Design review of an antibody Fv against Novosphingobium nitrogen regulatory protein P-II

The starting design was an antibody Fv set against a helical face of the nitrogen regulatory protein P-II from Novosphingobium and its neighboring loops. All structures and binding outcomes here were computed, not measured.

Target sequence: MGEGMTTTDAMIEIRAVIRPARLDPLRAALRQIPEFPGMSVIKIDGCSALWVEQSEPGGIKRDLLDYTPKAMVTIVAPESAVEVLIATIHRIAHTGRMGDGLIWTCRVENFIRITTPA

Starting design: VH: EVQLLESGGGLVQPGGSLRLSCAASGFDFGTAEMNWVRQAPGKGLEWVSSIGGLLGRIYYADSLKGRFTISRDNSKNTLYLQMNSLRAEDTAVYYCARGGPRDLGIWGQGTLVTVSS VL: QSVLTQPPSASGTPGQRVTISCTGTSSNSVNMDLVSWYQQLPGTAPKLLIYGASRRPSGVPNRFSGSKSGTSASLAISGLRSEDFADYYCGTWDSSRKEFVFGGGTRLEIK

Here is the predicted structure of the unmutated complex.
């Protein structure tokens, strides 16, 4: 799984912020994808700017949530694998409640695998 | 329950154009990677093109670049292949397939395109 | 210029085991760990048998198995049945061309 043959394939960093409870189901789903190169997880605290449209005159609304635990998942993969990986993250992280998370991608300018020389 | 149905094939003159459609049902089309694969009569499989779901990344077989255009309409659950400047060697059954380029797990039954005078 | 090479034909006797090879080029643009295998019965669409070199989708009998060694992948069919006599294709992603490639196909015939 960790062997790269992508000397000409562009590398993409996928990041996702998801509920921590979704990490185990996500790991299980990603392991079924042969292109999955592995992931890193960082525990973070998230604060969403939620807007609730209710009574404007005379009402005080709290549009901010306190910090809550979230998980940041990072995957660095060849561009040809990105669609299947983000589709899997999207499917598994989705619960239907507000705050299910975010997925974004960045192009990796330089990529080097740390390996033992032959 | 998962179904892919190709249409739009037929007889066309060399140099002509044709648009193939693939109607999809039974799965979340908007997040699925979709592909066109063709097979000339009596010949092997030849991958034509793919389009991603969420990012919409597009790839083409190099030999077909510039003549064919893949697209999708997620509101209609439909995949398209616009074929221009058709040649006799484009005669083939064209299959719609769902999956990443490495695991084409669901296939339609194909639509025949014949390019002949 | 075939990126994946398969023998054009293979033969077997019902009840026996047969293997079909798929060899990638040494240019290292293909990853044989990600080979998929497809069965095509006459007059029908292809069907996925193996993905990720050795993984079977749900519904594929376990007499179909895949393996790889170096730049080569193999599809093995044990306990051959009459319905197994078909065309078989390997396929994988070519990272240098940014396209999916199929092997030329192997016709499995009754000996």
């Amino acid at each position: 799984m960790g062997e790269g043959m992508t000397t000409t394939d562009a590398m993409i960093e996928i990041r996702a912020v998801i509920r921590p409870a979704r990490l185990d189901p996500l790991r299980a789903a990603l392991r079924q994808i042969p292109e999955f190169p592995g992931m890193s997880v960082i525990k973070i605290d998230g604060c969403s700017a939620l807007w609730v449209e209710q009574s404007e005159p005379g009402g005080i609304k709290r549009d901010l949530l306190d910090y809550t635990p979230k998980a940041m998942v990072t995957i660095v993969a060849p561009e040809s694998a990105v669609e299947v990986l983000i589709a899997t993250i999207h499917r598994i992280a989705h619960t239907g409640r507000m705050g299910d998370g975010l997925i974004w991608t960045c192009r990796v300018e330089n990529f080097i695998r740390i390996t033992t020389p032959a | 329950e998962v179904q892919l149905l190709e249409s739009g094939g037929g007889l066309v003159q060399p140099g002509g154009s044709l648009r193939l459609s693939c109607a999809a049902s039974g799965f979340d089309f908007g997040t699925a990677e979709m592909n066109w694969v063709r097979q000339a009569p009596g010949k092997g499989l030849e991958w034509v093109s793919s389009i991603g779901g969420l990012l919409g990344r597009i790839y083409y077989a190099d030999s077909l670049k510039g003549r064919f255009t893949i697209s999708r309409d997620n509101s209609k659950n439909t995949l398209y292949l616009q074929m221009n400047s058709l040649r006799a060697e484009d005669t083939a059954v064209y299959y719609c397939a769902r999956g990443g380029p490495r695991d084409l797990g669901i296939w339609g039954q194909g639509t025949l395109v014949t390019v002949s005078s | 210029q075939s990126v994946l090479t398969q023998p054009p034909s293979a033969s077997g006797t019902p009840g026996q085991r047969v293997t079909i090879s798929c060899t990638g080029t040494s240019s290292n643009s293909v990853n044989m760990d990600l080979v998929s295998w497809y069965q095509q019965l006459p007059g029908t669409a292809p069907k996925l048998l193996i993905y990720g070199a050795s993984r079977r989708p749900s519904g594929v009998p376990n007499r179909f198995s895949g393996s790889k060694s170096g730049t080569s992948a193999s599809l093995a069919i044990s306990g051959l049945r009459s319905e197994d006599f078909a065309d078989y294709y390997c396929g994988t992603w070519d990272s240098s061309r940014k396209e999916f490639v199929f092997g030329g196909g192997t016709r499995l015939e009754i000996k």

Numbering runs sequentially along each chain, without an antibody scheme. Heavy-chain CDR-H2 cupped target E83 with backbone hydrogen bonds from positions 53 to 57, while heavy-chain L54 lay against target I86, A87 and H90. Heavy-chain R57 and light-chain K98 formed salt bridges with target E79, and heavy-chain R102 with target E35. Light-chain L34, Y51 and R55 surrounded target P34. Each trial was compared with the parent sequence, meaning the best design up to that point.

The first trial was heavy-chain L55P. The leucine had packed against target E83 and I86 and hydrogen-bonded to E83 through its backbone. Predicted binding suffered badly, and no reliable pose emerged. Proline lacks an amide hydrogen and restricts the backbone, so it probably disrupted the cup around E83.

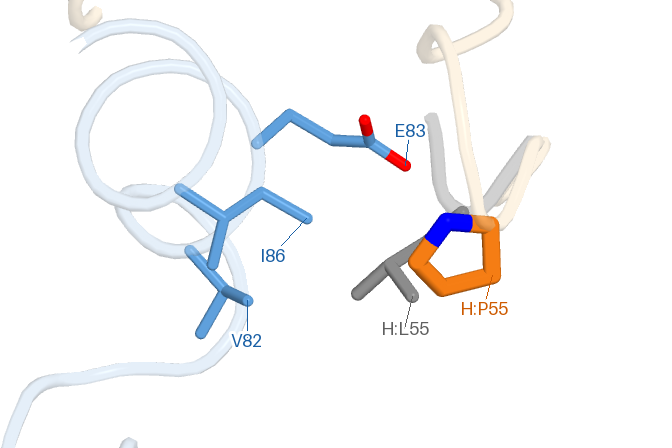
Heavy-chain L55P laid onto the parent's pose near target V82, E83 and I86, with the old side chain gray, the new one orange and target residues blue. Dashes in these pictures mark polar contacts in a single prediction; the text follows the consensus of the predictions, so the two can differ.

The next trial combined heavy-chain G53A with light-chain N28D and R55K. G53 had bonded to target E83, N28 had no steady contact, and R55 had packed on target P34 and bonded to the backbone of R31 and Q32. Once these replacements were made, the binder was predicted to grip far more loosely than the parent sequence. Without a dependable pose, the loss could not be traced to any one of them.

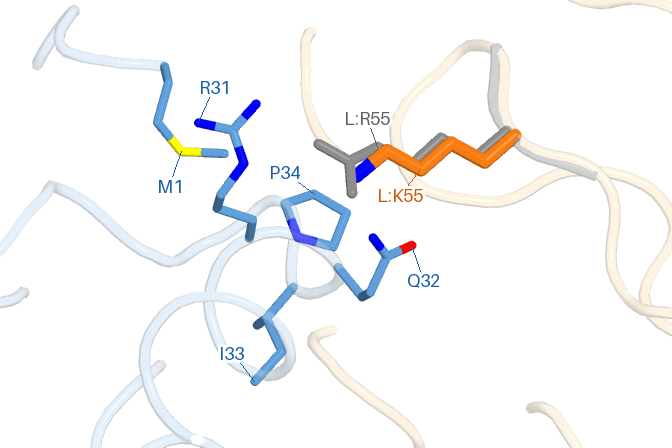
Light-chain R55K laid onto the parent's pose near target R31, Q32, I33 and P34.

Heavy-chain T31Y replaced a CDR-H1 threonine that had only grazed target A87. It rendered the binder stickier in the model and was carried forward. The tyrosine packed against target A87, H90 and R91 and hydrogen-bonded to H90. Its ring probably covered helix surface beyond the reach of threonine.

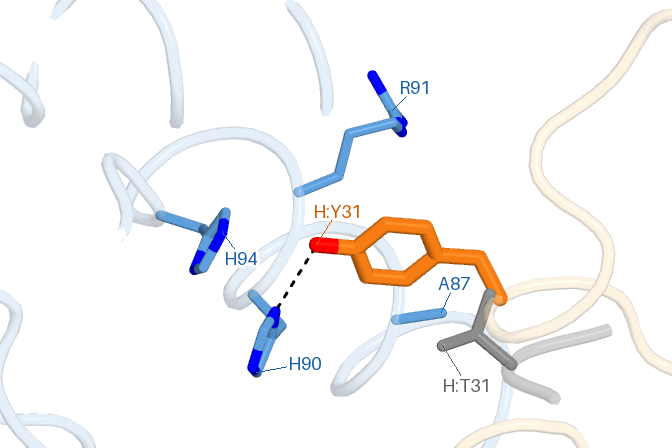
Heavy-chain T31Y beside target A87, H90, R91 and H94.

Heavy-chain G100S was tried with light-chain S29N and V30F. The glycine had no steady contact, and both light-chain residues had brushed target T6. Predicted binding was essentially unaffected, so the parent sequence stood. S100 bonded to target E35, while N29 and F30 found no lasting partner. Heavy-chain E33 also came against the like-charged target E83, which may have offset the new bond.

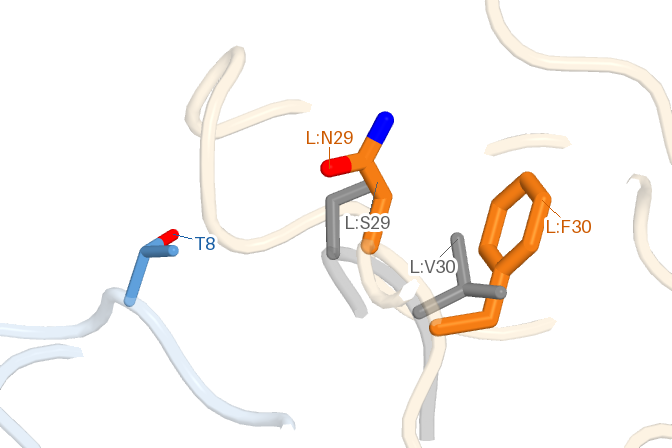
Light-chain S29N and V30F near target T8.

Light-chain D33F removed an aspartate that had bonded to the backbone of target G4. With it, the binder was expected to hold about as tightly as the parent sequence. The phenylalanine packed on target E3 and G4, apparently an even trade of a hydrogen bond for packing near the target's N-terminus.

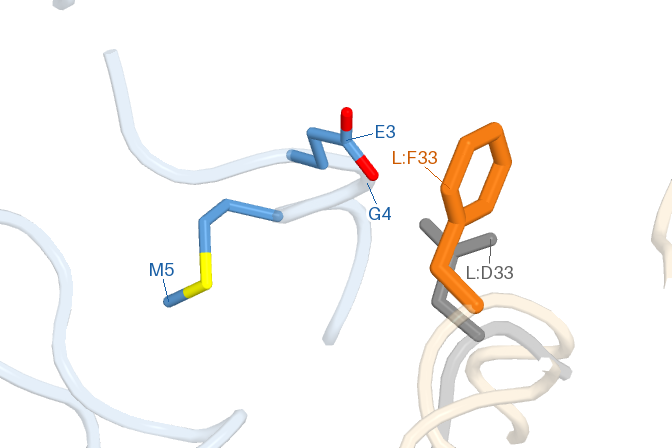
Light-chain D33F beside target E3, G4 and M5.

Heavy-chain P101I replaced a CDR-H3 proline that had rested on target S80. The modelled binder came out no more or less sticky. Isoleucine made only glancing contact with S80, suggesting that the proline's packing had contributed little.

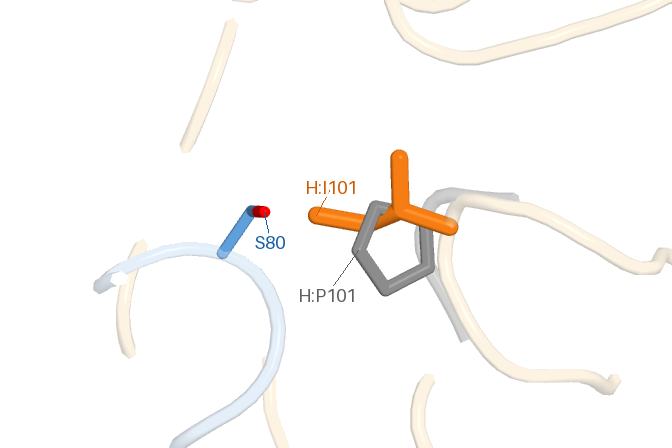
Heavy-chain P101I beside target S80.

Light-chain N31H changed an asparagine that had packed against target G4. Computed binding stayed about level. The histidine lost that contact and just reached target D9, another hint that the target's N-terminal stretch offered little to hold.

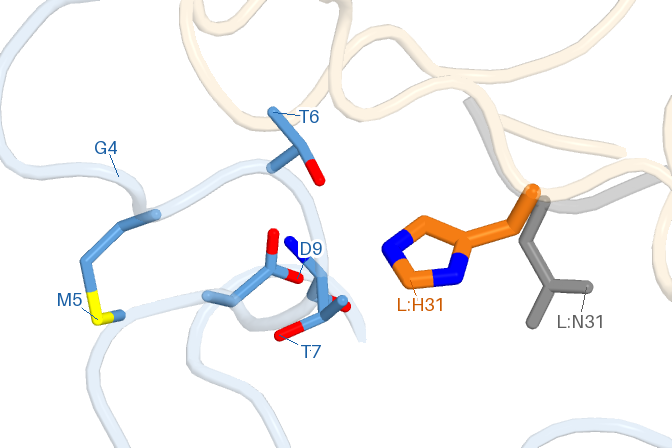
Light-chain N31H near target G4, M5, T6, T7 and D9.

Heavy-chain R102Q was combined with light-chain R55S and W93T. In this parent, R102 had formed a salt bridge with target D9, packed on E35 and bonded to S80. R55 had engaged target P34 and the Q32 backbone, and W93 had lain on target S80. The predicted grip became far looser, with no trustworthy pose. Shrinking these large side chains together probably stripped too much contact, though their separate shares were unknown.

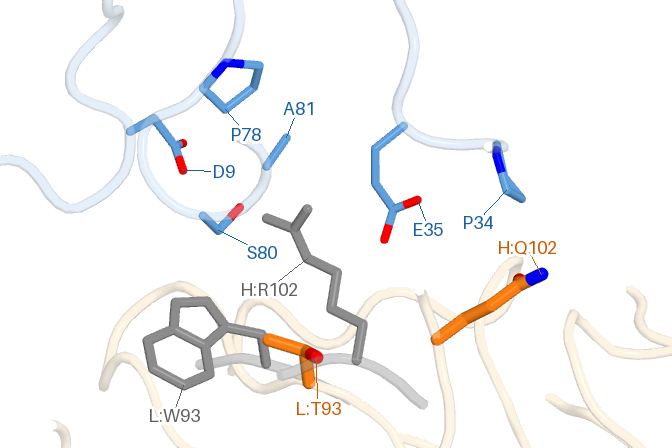
Heavy-chain R102Q and light-chain W93T near target D9, P34, E35 and S80.

Light-chain R55K was then tried alone, replacing the arginine that lay on target P34 and bonded to the Q32 backbone. It left predicted stickiness about the same and was not kept. Lysine preserved the packing but lost the hydrogen bond, so that bond appeared dispensable.

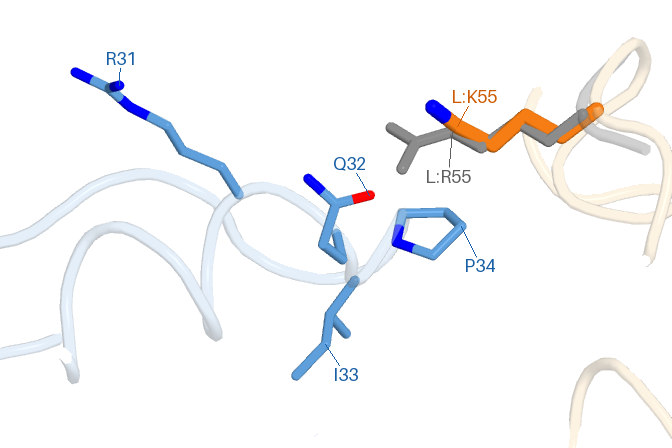
Light-chain R55K beside target R31, Q32, I33 and P34.

Heavy-chain G53A was also tried alone, at the glycine whose backbone bonded to target E83. Predicted binding improved, and the variant became the parent sequence. Alanine kept the bond, and heavy-chain E33 gained packing on E83, though that had also happened in neutral trials. The methyl group may have steadied the loop, since alanine allows fewer backbone conformations than glycine. The second trial's loss therefore likely came from light-chain N28D, the combination, or the different parent.

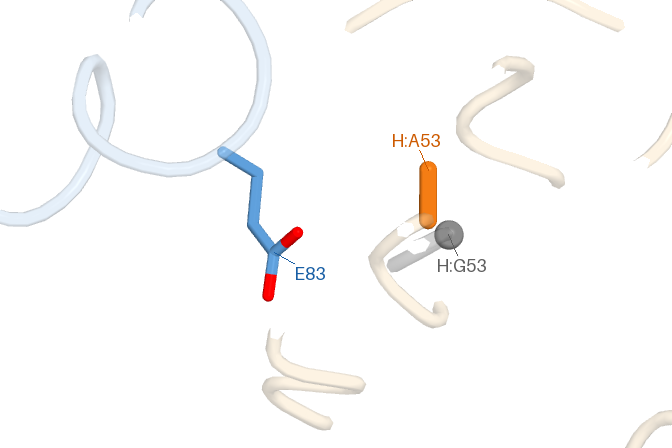
Heavy-chain G53A beside target E83.

Heavy-chain G100P and R102N came together with light-chain L34F. G100 had no steady contact, R102 had formed a salt bridge with target E35 and bonded to S80, and L34 had packed on target P34 and E35. Once these were made, the binder was predicted to grip more tightly, and all were carried forward. P100 packed on target V84, N102 hydrogen-bonded to E35, and F34 covered the same residues as the leucine. Heavy-chain E33 gained a bond to the target V84 backbone, and heavy-chain D103 no longer sat near the like-charged E35. A closer fit with less repulsion was a plausible reason, but no replacement could be credited alone.

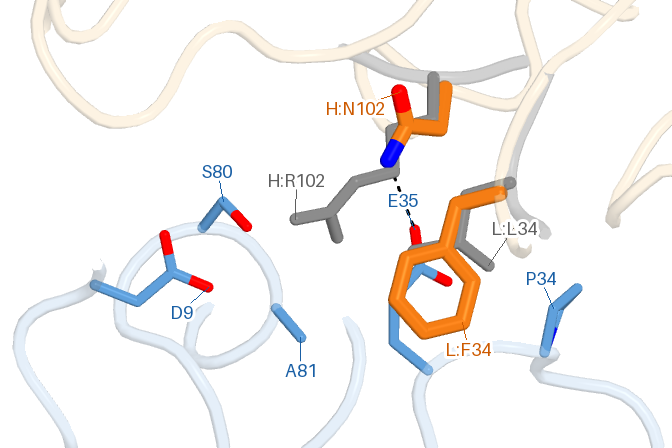
Heavy-chain R102N and light-chain L34F near target D9, P34, E35 and S80.

Light-chain N28G removed a side chain that had skimmed target T8. The modelled binder was about as sticky as before. Glycine made no steady contact, suggesting that this edge of CDR-L1 bore little load.

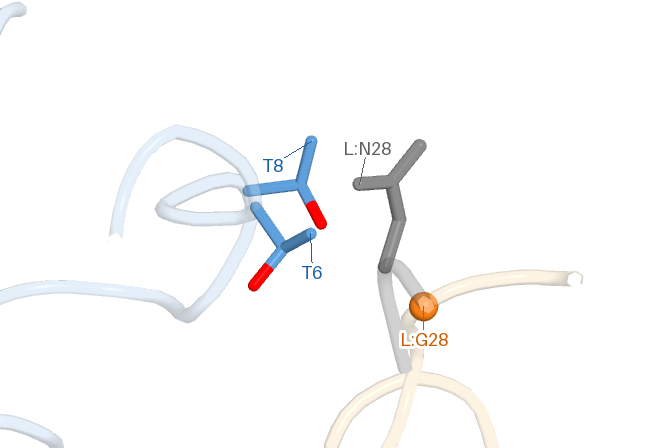
Light-chain N28G near target T6 and T8.

Heavy-chain Y31T and A53G were tried with light-chain R55Y. Y31 had engaged target A87, H90 and R91, A53 had bonded to target E83, and R55 had contacted target P34 and the R31 backbone. Predicted binding fell steeply. T31 scarcely reached A87, G53 kept its bond, and Y55 retained only the packing on P34. Undoing two earlier gains probably explained much of the drop, leaving the effect of R55Y unresolved.

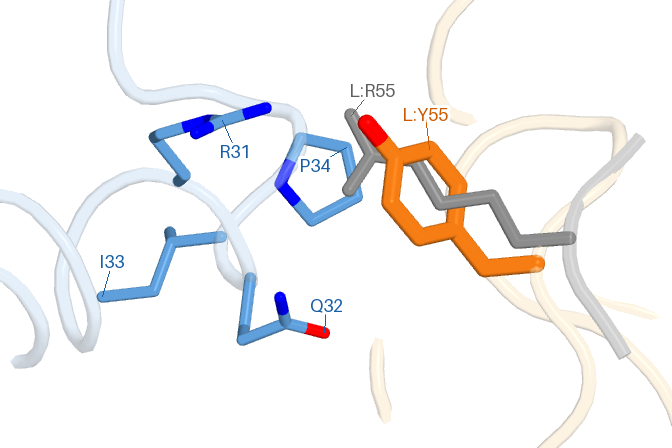
Light-chain R55Y beside target R31, Q32, I33 and P34.

Light-chain P57A altered a CDR-L2 residue with no steady target contact. The expected grip matched that of the parent sequence. Alanine also stayed clear of the target, and the loop apparently tolerated losing the proline.

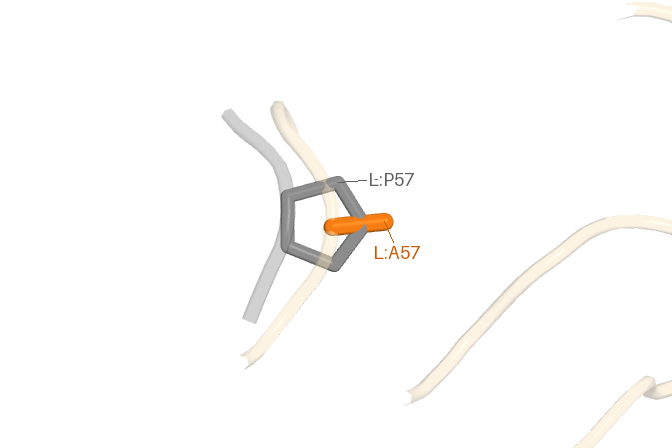
Light-chain P57A, with no target residue close enough to be drawn.

Heavy-chain Y31T was next made alone, removing the ring from target A87, H90 and R91. It rendered the binder less sticky in the prediction. Threonine only brushed A87 and lost the bond to H90, supporting the view that the tyrosine's reach mattered.

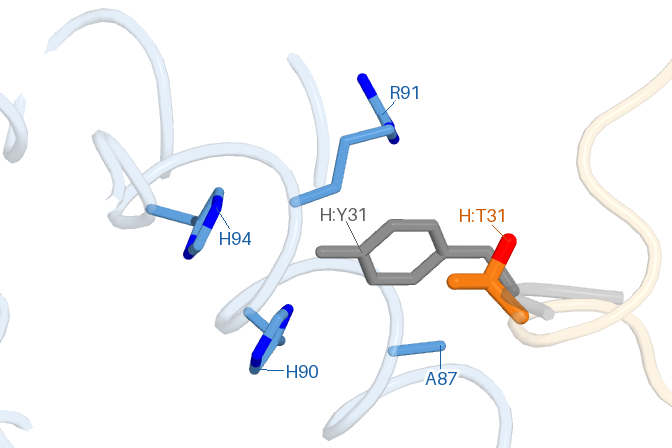
Heavy-chain Y31T beside target A87, H90, R91 and H94.

Light-chain G52V added a side chain where glycine had lightly touched target P34. Computed binding suffered greatly. Valine packed on P34, but light-chain F34 lost its own packing there, and the bonds from heavy-chain N102 to target E35 and light-chain R55 to the target R31 backbone disappeared. The branched side chain probably wedged the target loop away from its other partners.

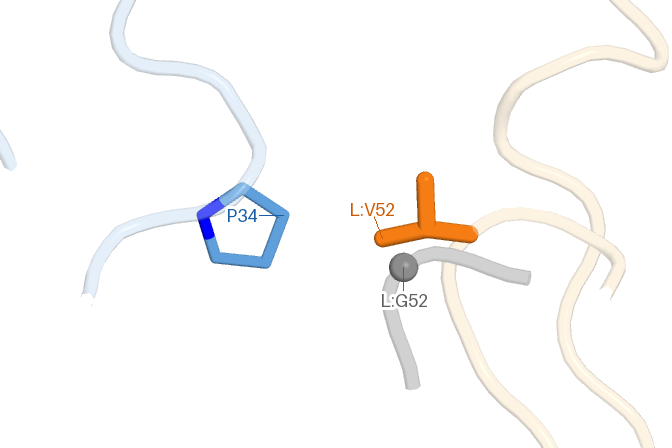
Light-chain G52V beside target P34.

Heavy-chain Y31Q put a flexible polar side chain in place of the ring that lay on target A87, H90 and R91. The binder was predicted to grip far more loosely than the parent sequence. Glutamine grazed those residues without bonding to H90, suggesting that length could not substitute for a broad ring. The contacts did not explain why it fared worse than threonine.

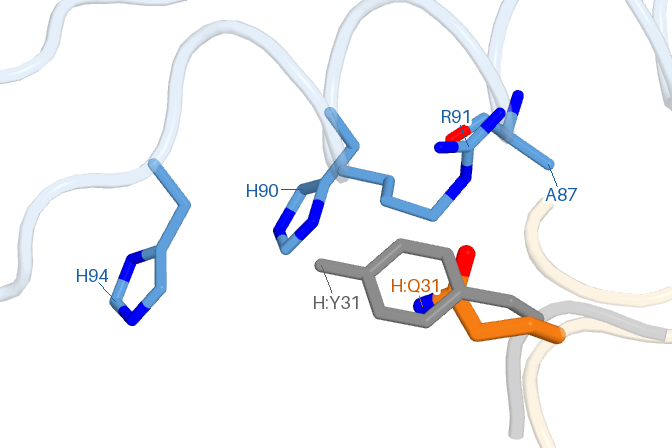
Heavy-chain Y31Q beside target A87, H90, R91 and H94.

The best design overall carried heavy-chain T31Y, G53A, G100P and R102N with light-chain L34F. It was predicted to bind far better than the start, with moderate confidence in the modelled interface.

Final design: VH: EVQLLESGGGLVQPGGSLRLSCAASGFDFGYAEMNWVRQAPGKGLEWVSSIGALLGRIYYADSLKGRFTISRDNSKNTLYLQMNSLRAEDTAVYYCARGPPNDLGIWGQGTLVTVSS VL: QSVLTQPPSASGTPGQRVTISCTGTSSNSVNMDFVSWYQQLPGTAPKLLIYGASRRPSGVPNRFSGSKSGTSASLAISGLRSEDFADYYCGTWDSSRKEFVFGGGTRLEIK

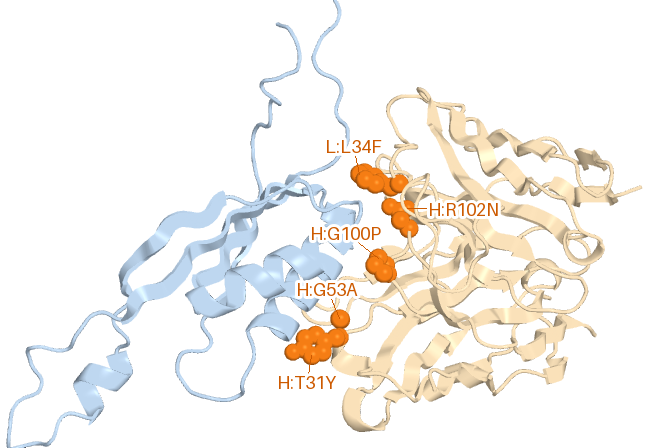
The final complex, with the target pale blue, the binder pale orange and side chains that differ from the start as orange spheres.

The predictions favored a binder anchored on the target helix around E83. That meant an intact CDR-H2 backbone cupping E83, with alanine at heavy-chain 53 and leucines at 54 and 55 against target I86. Tyrosine at heavy-chain 31, covering target A87, H90 and R91, was the best-supported side-chain preference. Heavy-chain P100 on target V84, heavy-chain N102 at target E35 and light-chain F34 on target P34 were favored as a set. The positive charges of heavy-chain R57 and light-chain K98 complemented target E79, though neither was varied.

Around target P34, the predictions favored glycine at light-chain 52 and accepted arginine or lysine at light-chain 55. They disfavored proline at heavy-chain 55, threonine or glutamine at heavy-chain 31, branched bulk at light-chain 52, and shrinking heavy-chain R102 together with light-chain R55 and W93. Replacements facing only the target's N-terminal stretch offered no predicted gain.